A tryptophan lies among the helices of the flagellar export chaperone FliS from Planctomycetaceae, offering its broad ring to a 79-residue minibinder. All structures here are computed, as is every verdict on whether a substitution strengthens, weakens or preserves binding; nothing is measured.

Target sequence: MYENEYLETQVMTAPGPQLHLMVVDGSIRFARQGKLALQEKDFELSHECLNRSREFLSEMISGLNPEVAPEMVGSLKQLFAYIYRELALADIDHQPEHIDKAIQVLEKHRAAWVELIEQLPAQFMQKNEAPTDWQS

Starting binder: MSRRERRRLQRRLLRRAARRFRRAMRRIARMRRRGAPEEEVFDAFILALTAALLGLLPGGAISDEQEESARRTVLRLLA

That tryptophan is Trp113, and the binder's second helix meets it with Thr50, Leu53, Leu54 and Leu57. The first helix rests against target Val68 and Met72, while the third lies across a surface that includes target Val11, Phe56 and Glu59. Each design is built on the incumbent, the best so far, and compared with it.

What does L78G do in the binder's C-terminal tail?

It is predicted to strengthen binding, and this design becomes the incumbent. Leu78 lies against target Leu7 and Phe56; glycine gives that up and makes a backbone hydrogen bond to target Arg29. Nearby, binder Glu67 and Ala70 gain contact with target Leu19 and binder Ser69 bonds to target Glu59, although binder Arg72 leaves target Met12. A more flexible tail may let the third helix settle better.

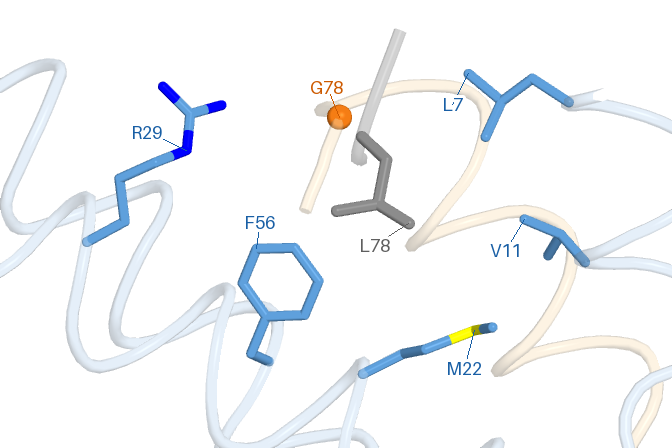
L78G is shown with the old side chain gray, the new residue orange, and target residues, including Leu7, Arg29 and Phe56, blue. Each close-up shows one of several predicted models, with close polar atoms joined by dashes; only those that persist from model to model count as bonds in the text.

How does L75M fare in the third helix?

It ranks about the same, so the incumbent stays. Leu75 touches target Glu8, Val11 and Met12, and methionine keeps Glu8 and Val11. A flexible hydrophobic side chain of similar size seems an adequate substitute here.

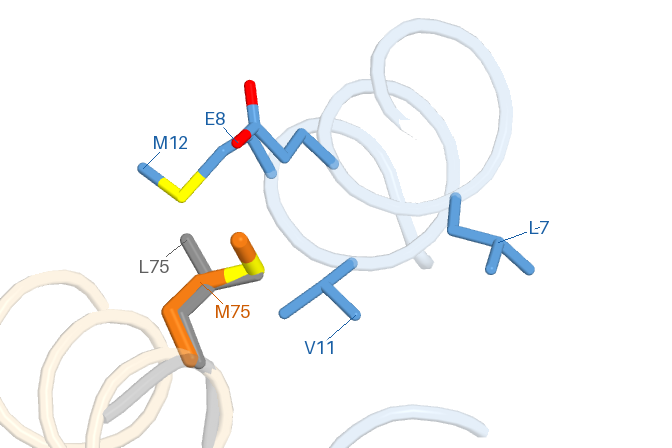
L75M appears beside target Leu7, Glu8, Val11 and Met12.

What follows from L53I in the second helix?

The design ranks far worse and is dropped. Leu53 fits among target His20, Leu76 and Trp113, whereas isoleucine trades His20 for Phe80. The two side chains have the same size and similar hydrophobicity, so shape is the likely cause: isoleucine branches next to the backbone, leucine one carbon farther out.

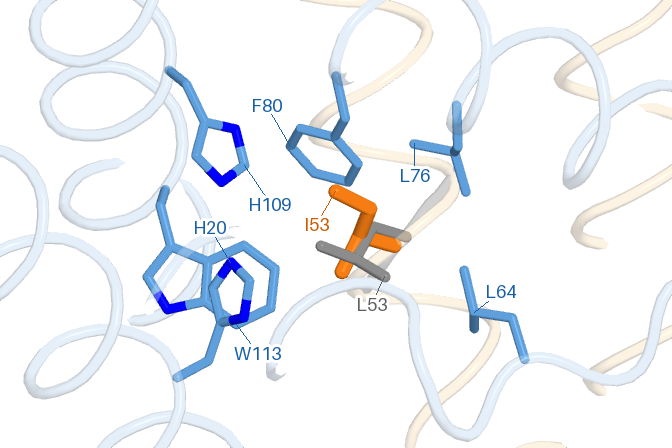
L53I is drawn among target His20, Leu76, Phe80 and Trp113.

Does T73V, in the third helix, make a difference?

Predicted binding is essentially unchanged, and threonine stays. Both residues sit against target Phe56 and Glu59, but valine lacks the hydroxyl for threonine's hydrogen bond to Glu59. That bond may be worth little overall, or nonpolar contact may make up for it.

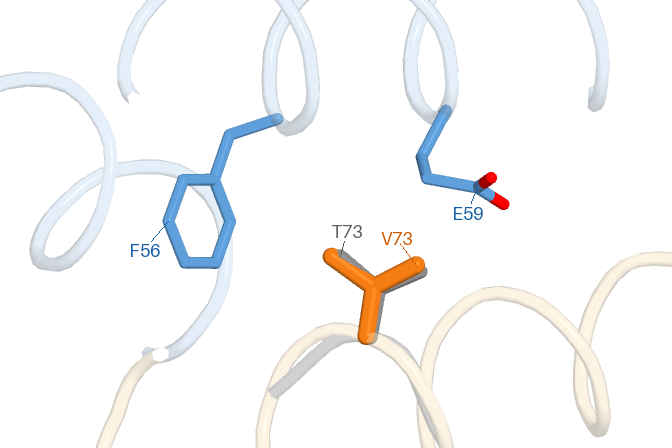
T73V is shown with target Phe56 and Glu59.

What about Q66Y, earlier in the same helix?

This substitution is expected to hurt and is not kept. Gln66 hydrogen-bonds to target Ser62 and lies over Gly63. Tyrosine keeps Gly63, touches Glu59 and bonds to His20 instead of Ser62. Meanwhile binder Ala70 loses its backbone bond to target Glu59, and binder Ala79 leaves target Phe56, suggesting that the ring nudges the helix and tail out of place.

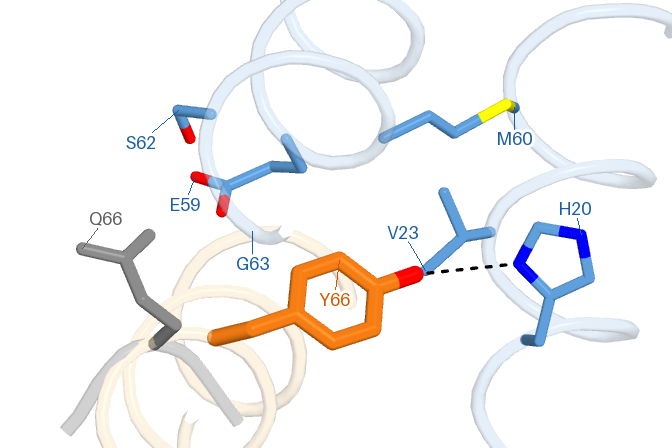
Q66Y appears with target His20, Glu59, Ser62 and Gly63.

How does G60I/I62T affect the loop between the second and third helices?

The pair is predicted to weaken binding greatly, so the incumbent stands. Ile60 makes fuller contact with target Val68 than glycine does, while position 62 only grazes target Gly63 as either residue. Binder Leu54 loses target Pro17. These modest shifts hardly explain so large a drop. The loop may need glycine's backbone freedom, but neither substitution is tested alone.

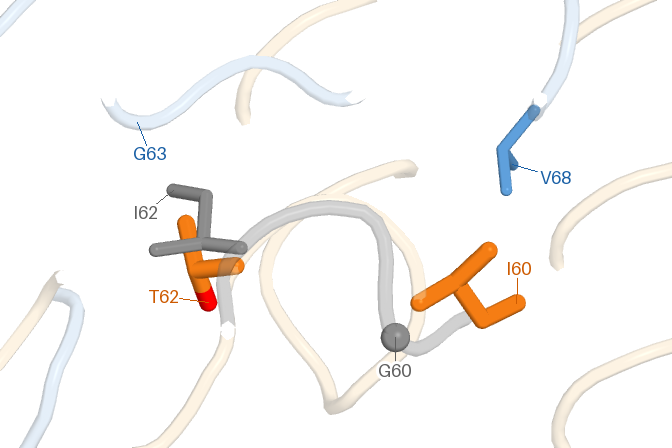
G60I/I62T is drawn next to target Gly63 and Val68.

What comes of E67H in the third helix?

The ranking hardly moves, and Glu67 remains. Glutamate and histidine both lean on target Leu19, a nonpolar contact that apparently has no need of a negative charge.

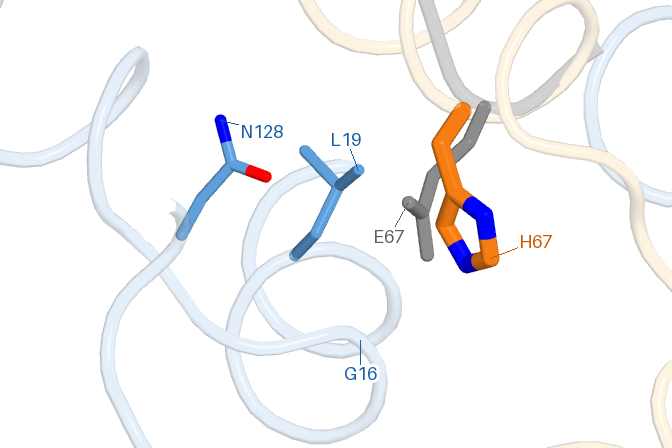
E67H is shown near target Gly16, Leu19 and Asn128.

And A52G/L53A, side by side in the second helix?

Together they are expected to hurt badly, and both are discarded. Ala52 rests on target Met72, which glycine scarcely reaches. Ala53 keeps target Leu76 but loses His20 and Trp113. Elsewhere, binder Leu56 and Ile62 gain target Val73 and Gly63 respectively, and binder Leu54 loses target Pro17. An underfilled pocket at 53 is a plausible cause, though glycine may also loosen the helix.

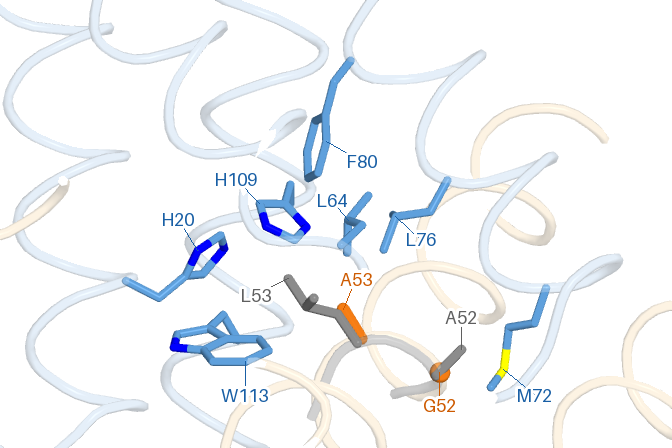
A52G/L53A appears among target His20, Met72, Leu76 and Trp113.

How does Q66E compare with the incumbent?

It ranks worse, so glutamine is retained. Glutamate still touches target Ser62 and Gly63, but the hydrogen bond to Ser62 is gone. Glutamine's amide can donate a hydrogen bond, which a charged carboxylate cannot. Since tyrosine loses the same bond, the link to Ser62 probably matters.

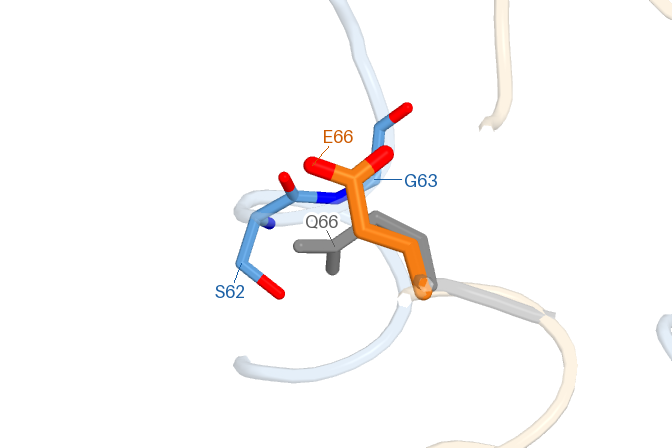
Q66E is drawn beside target Ser62 and Gly63.

What happens with A70F, midway along the third helix?

Weaker binding is predicted, and alanine stays. Ala70 touches target Leu19 and bonds through its backbone to Glu59. Phenylalanine spreads over Leu19, Glu59, Met60 and Gly63 but loses that bond, and binder Val74 loses target Met22. The ring may prop the helix away from a surface that alanine lets it approach closely.

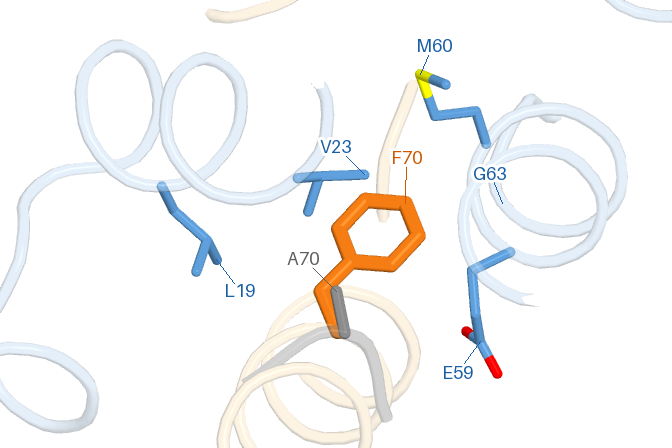
A70F is shown with target Leu19, Glu59, Met60 and Gly63.

Where does L56V, late in the second helix, rank?

It ranks worse than the incumbent and is set aside. Leu56 presses against target Met72, whereas the shorter valine only brushes it. Lost reach is the likely reason, perhaps compounded by valine's lower preference for helices.

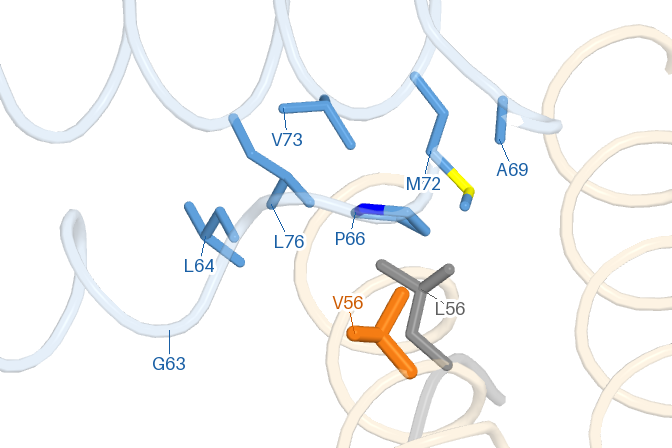
L56V appears near target Leu64, Met72, Val73 and Leu76.

What is the effect of L49W/A61V, in the second helix and the following loop?

The combination is expected to hurt and is not carried forward. Leu49 contacts target Ser75, Leu76 and Leu79; tryptophan leaves Ser75, reaches Phe80 and His109, and hydrogen-bonds to the backbone of Leu76. Ala61 touches target Val68 and shares a backbone-to-backbone bond with Asn65, while valine has no stable contact. Binder Phe45, Ile62 and Gln66 gain contacts, but binder Ile46 loses target Val105. Crowding at 49, a detached loop, or both could be responsible.

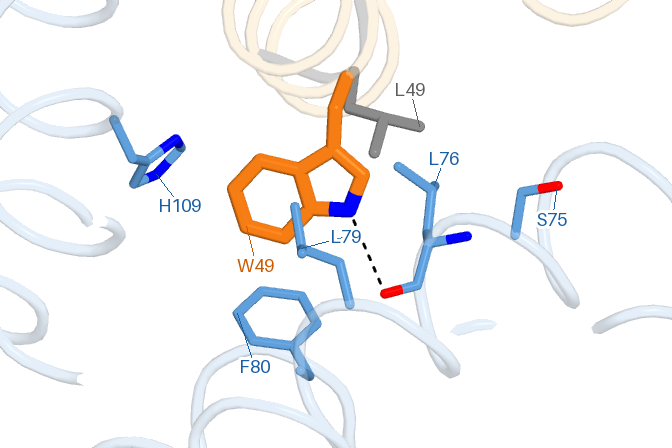
L49W is drawn among target Ser75, Leu76, Leu79, Phe80 and His109.

How does F21Q/A52I do, with a substitution in each of the first two helices?

It is predicted to weaken binding, leaving the incumbent in place. Phe21 covers target Glu71 and Met72, and glutamine keeps only Met72. Ile52 touches Met72 just as alanine does, while binder Leu49 loses target Leu76. The cost may come from losing the aromatic cover or from added bulk at 52; this design cannot separate them.

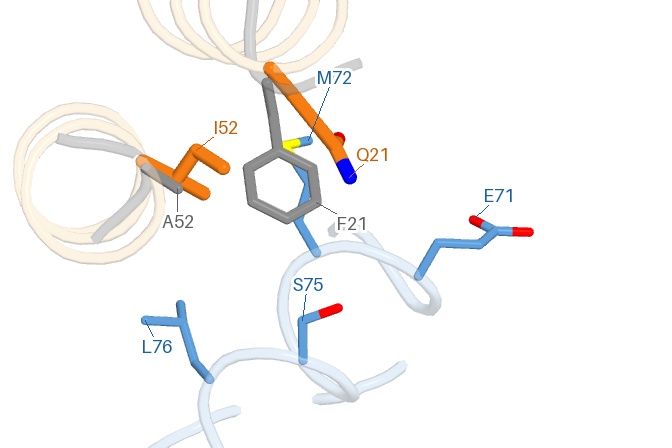
F21Q/A52I is shown with target Glu71, Met72, Ser75 and Leu76.

What does L53V bring to the second helix?

Much weaker binding is predicted, and leucine stays. Valine touches the same target residues as leucine, His20, Leu76 and Trp113, while binder Leu56 gains target Val73 and binder Leu54 loses target Pro17. The contacts alone do not account for the drop. Like isoleucine, valine branches next to the backbone, and with alanine also faring badly in its pair, the pocket seems to need both leucine's length and its shape.

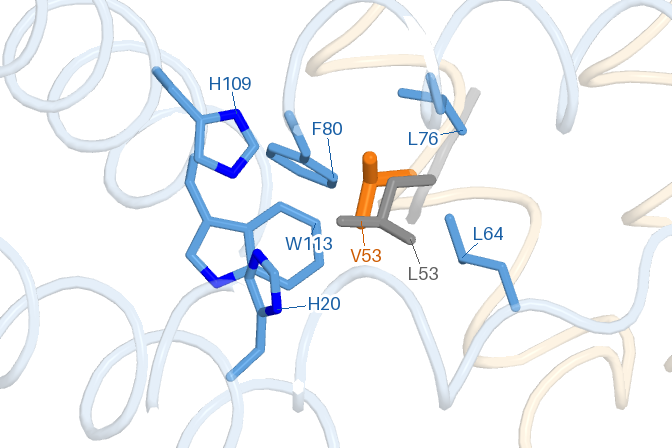
L53V appears among target His20, Leu76, Phe80 and Trp113.

What of L13I/L49A, in the first and second helices?

This design ranks better and becomes the incumbent, adding both substitutions to L78G. Leu13 has no lasting target contact, and isoleucine just skims target Phe124. Ala49 keeps target Leu76 but gives up Ser75 and Leu79, which binder Phe45 takes over. Binder Leu56 also gains target Val73. A small residue at 49 may let its neighbors close in, though Ile13 could contribute. Binder Leu54 loses target Pro17 here too, so that loss alone is a poor explanation for earlier setbacks.

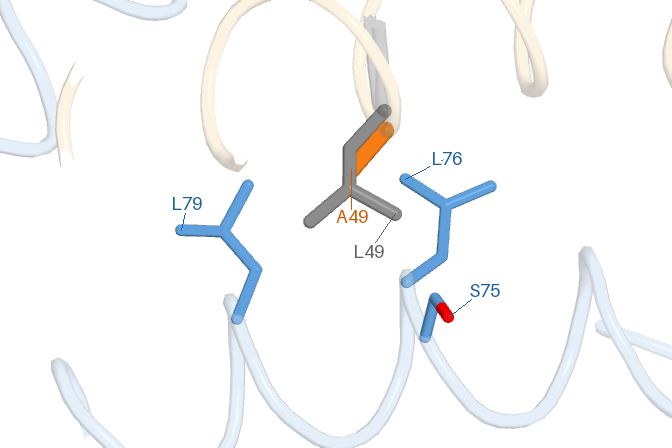
L49A is drawn with target Ser75, Leu76 and Leu79.

How does I62V fare in the loop before the third helix?

It is expected neither to help nor to hurt, so isoleucine remains. Ile62 rests against target Leu64, while the smaller valine only grazes Gly63 and Leu64. Close contact at this spot appears to add little.

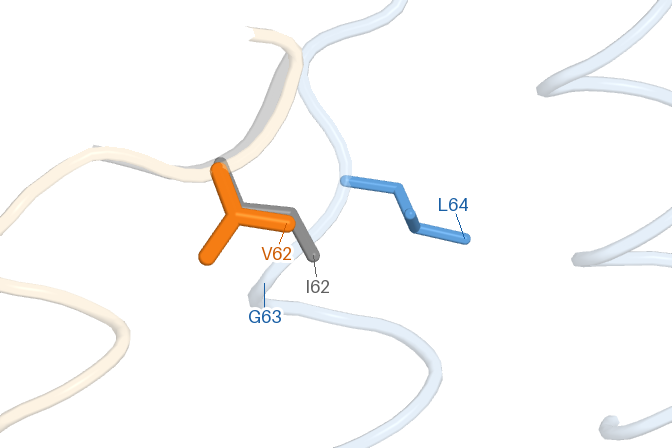
I62V is shown beside target Gly63 and Leu64.

What happens with P58L, at the end of the second helix?

The substitution is expected to help and joins the incumbent. Proline and leucine both contact target Phe124. Binder Leu57 gains target Gly16, while binder Leu14 leaves target Val68, binder Ile62 leaves target Leu64, and binder Ala61 loses its backbone bond with target Asn65. These changes do not clearly explain the gain. Leucine may fit the aromatic ring better, or steady the helix by restoring the backbone NH that proline lacks.

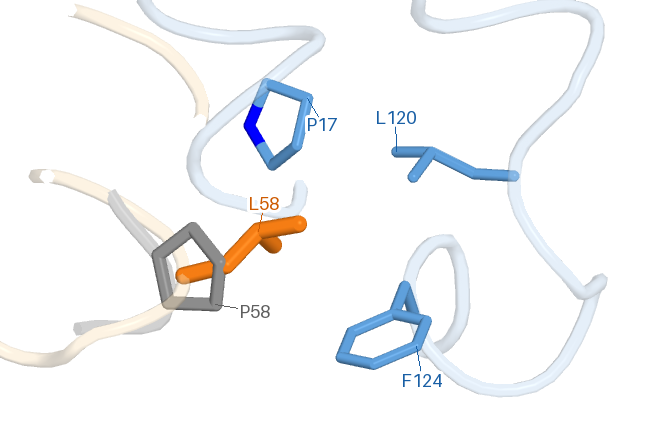
P58L appears with target Pro17, Leu120 and Phe124.

The best design overall carries L13I/L49A/P58L/L78G. It ranks far better than the start, and its interface is predicted with confidence.

Final binder: MSRRERRRLQRRILRRAARRFRRAMRRIARMRRRGAPEEEVFDAFILAATAALLGLLLGGAISDEQEESARRTVLRLGA

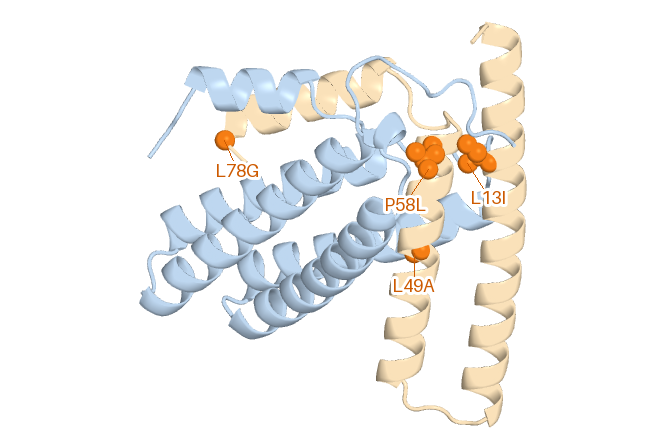
The whole final complex is shown with the target pale blue, the binder pale orange, and the side chains that differ from the start as orange spheres.

What, then, does this target want from a binder?

The predictions favor a largely hydrophobic second helix centered on Leu53, set among target His20, Leu76 and Trp113. Binder Thr50, Leu54 and Leu57 share that tryptophan, Leu56 and Phe21 cover target Met72, and Leu58 meets target Phe124. Alanine at 49 is favored, at least alongside Ile13, with Phe45 covering target Ser75 and Leu79. Binder Glu39 and Asp43 form modelled salt bridges to target Lys108, though no design tests them. Along the third helix and tail, the predictions favor glutamine at 66 to bond with target Ser62, a small residue at 70, and glycine at 78 beside target Arg29. Binder positions 62, 67, 73 and 75 tolerate the substitutions tried.

The predictions argue most strongly against a shorter or beta-branched side chain at 53, and against G60I/I62T in the loop. They also disfavor valine at 56, tyrosine or glutamate at 66, phenylalanine at 70, and the pairs L49W/A61V and F21Q/A52I. A larger side chain that touches more of the target does not necessarily rank better; fit seems to count for more than bulk.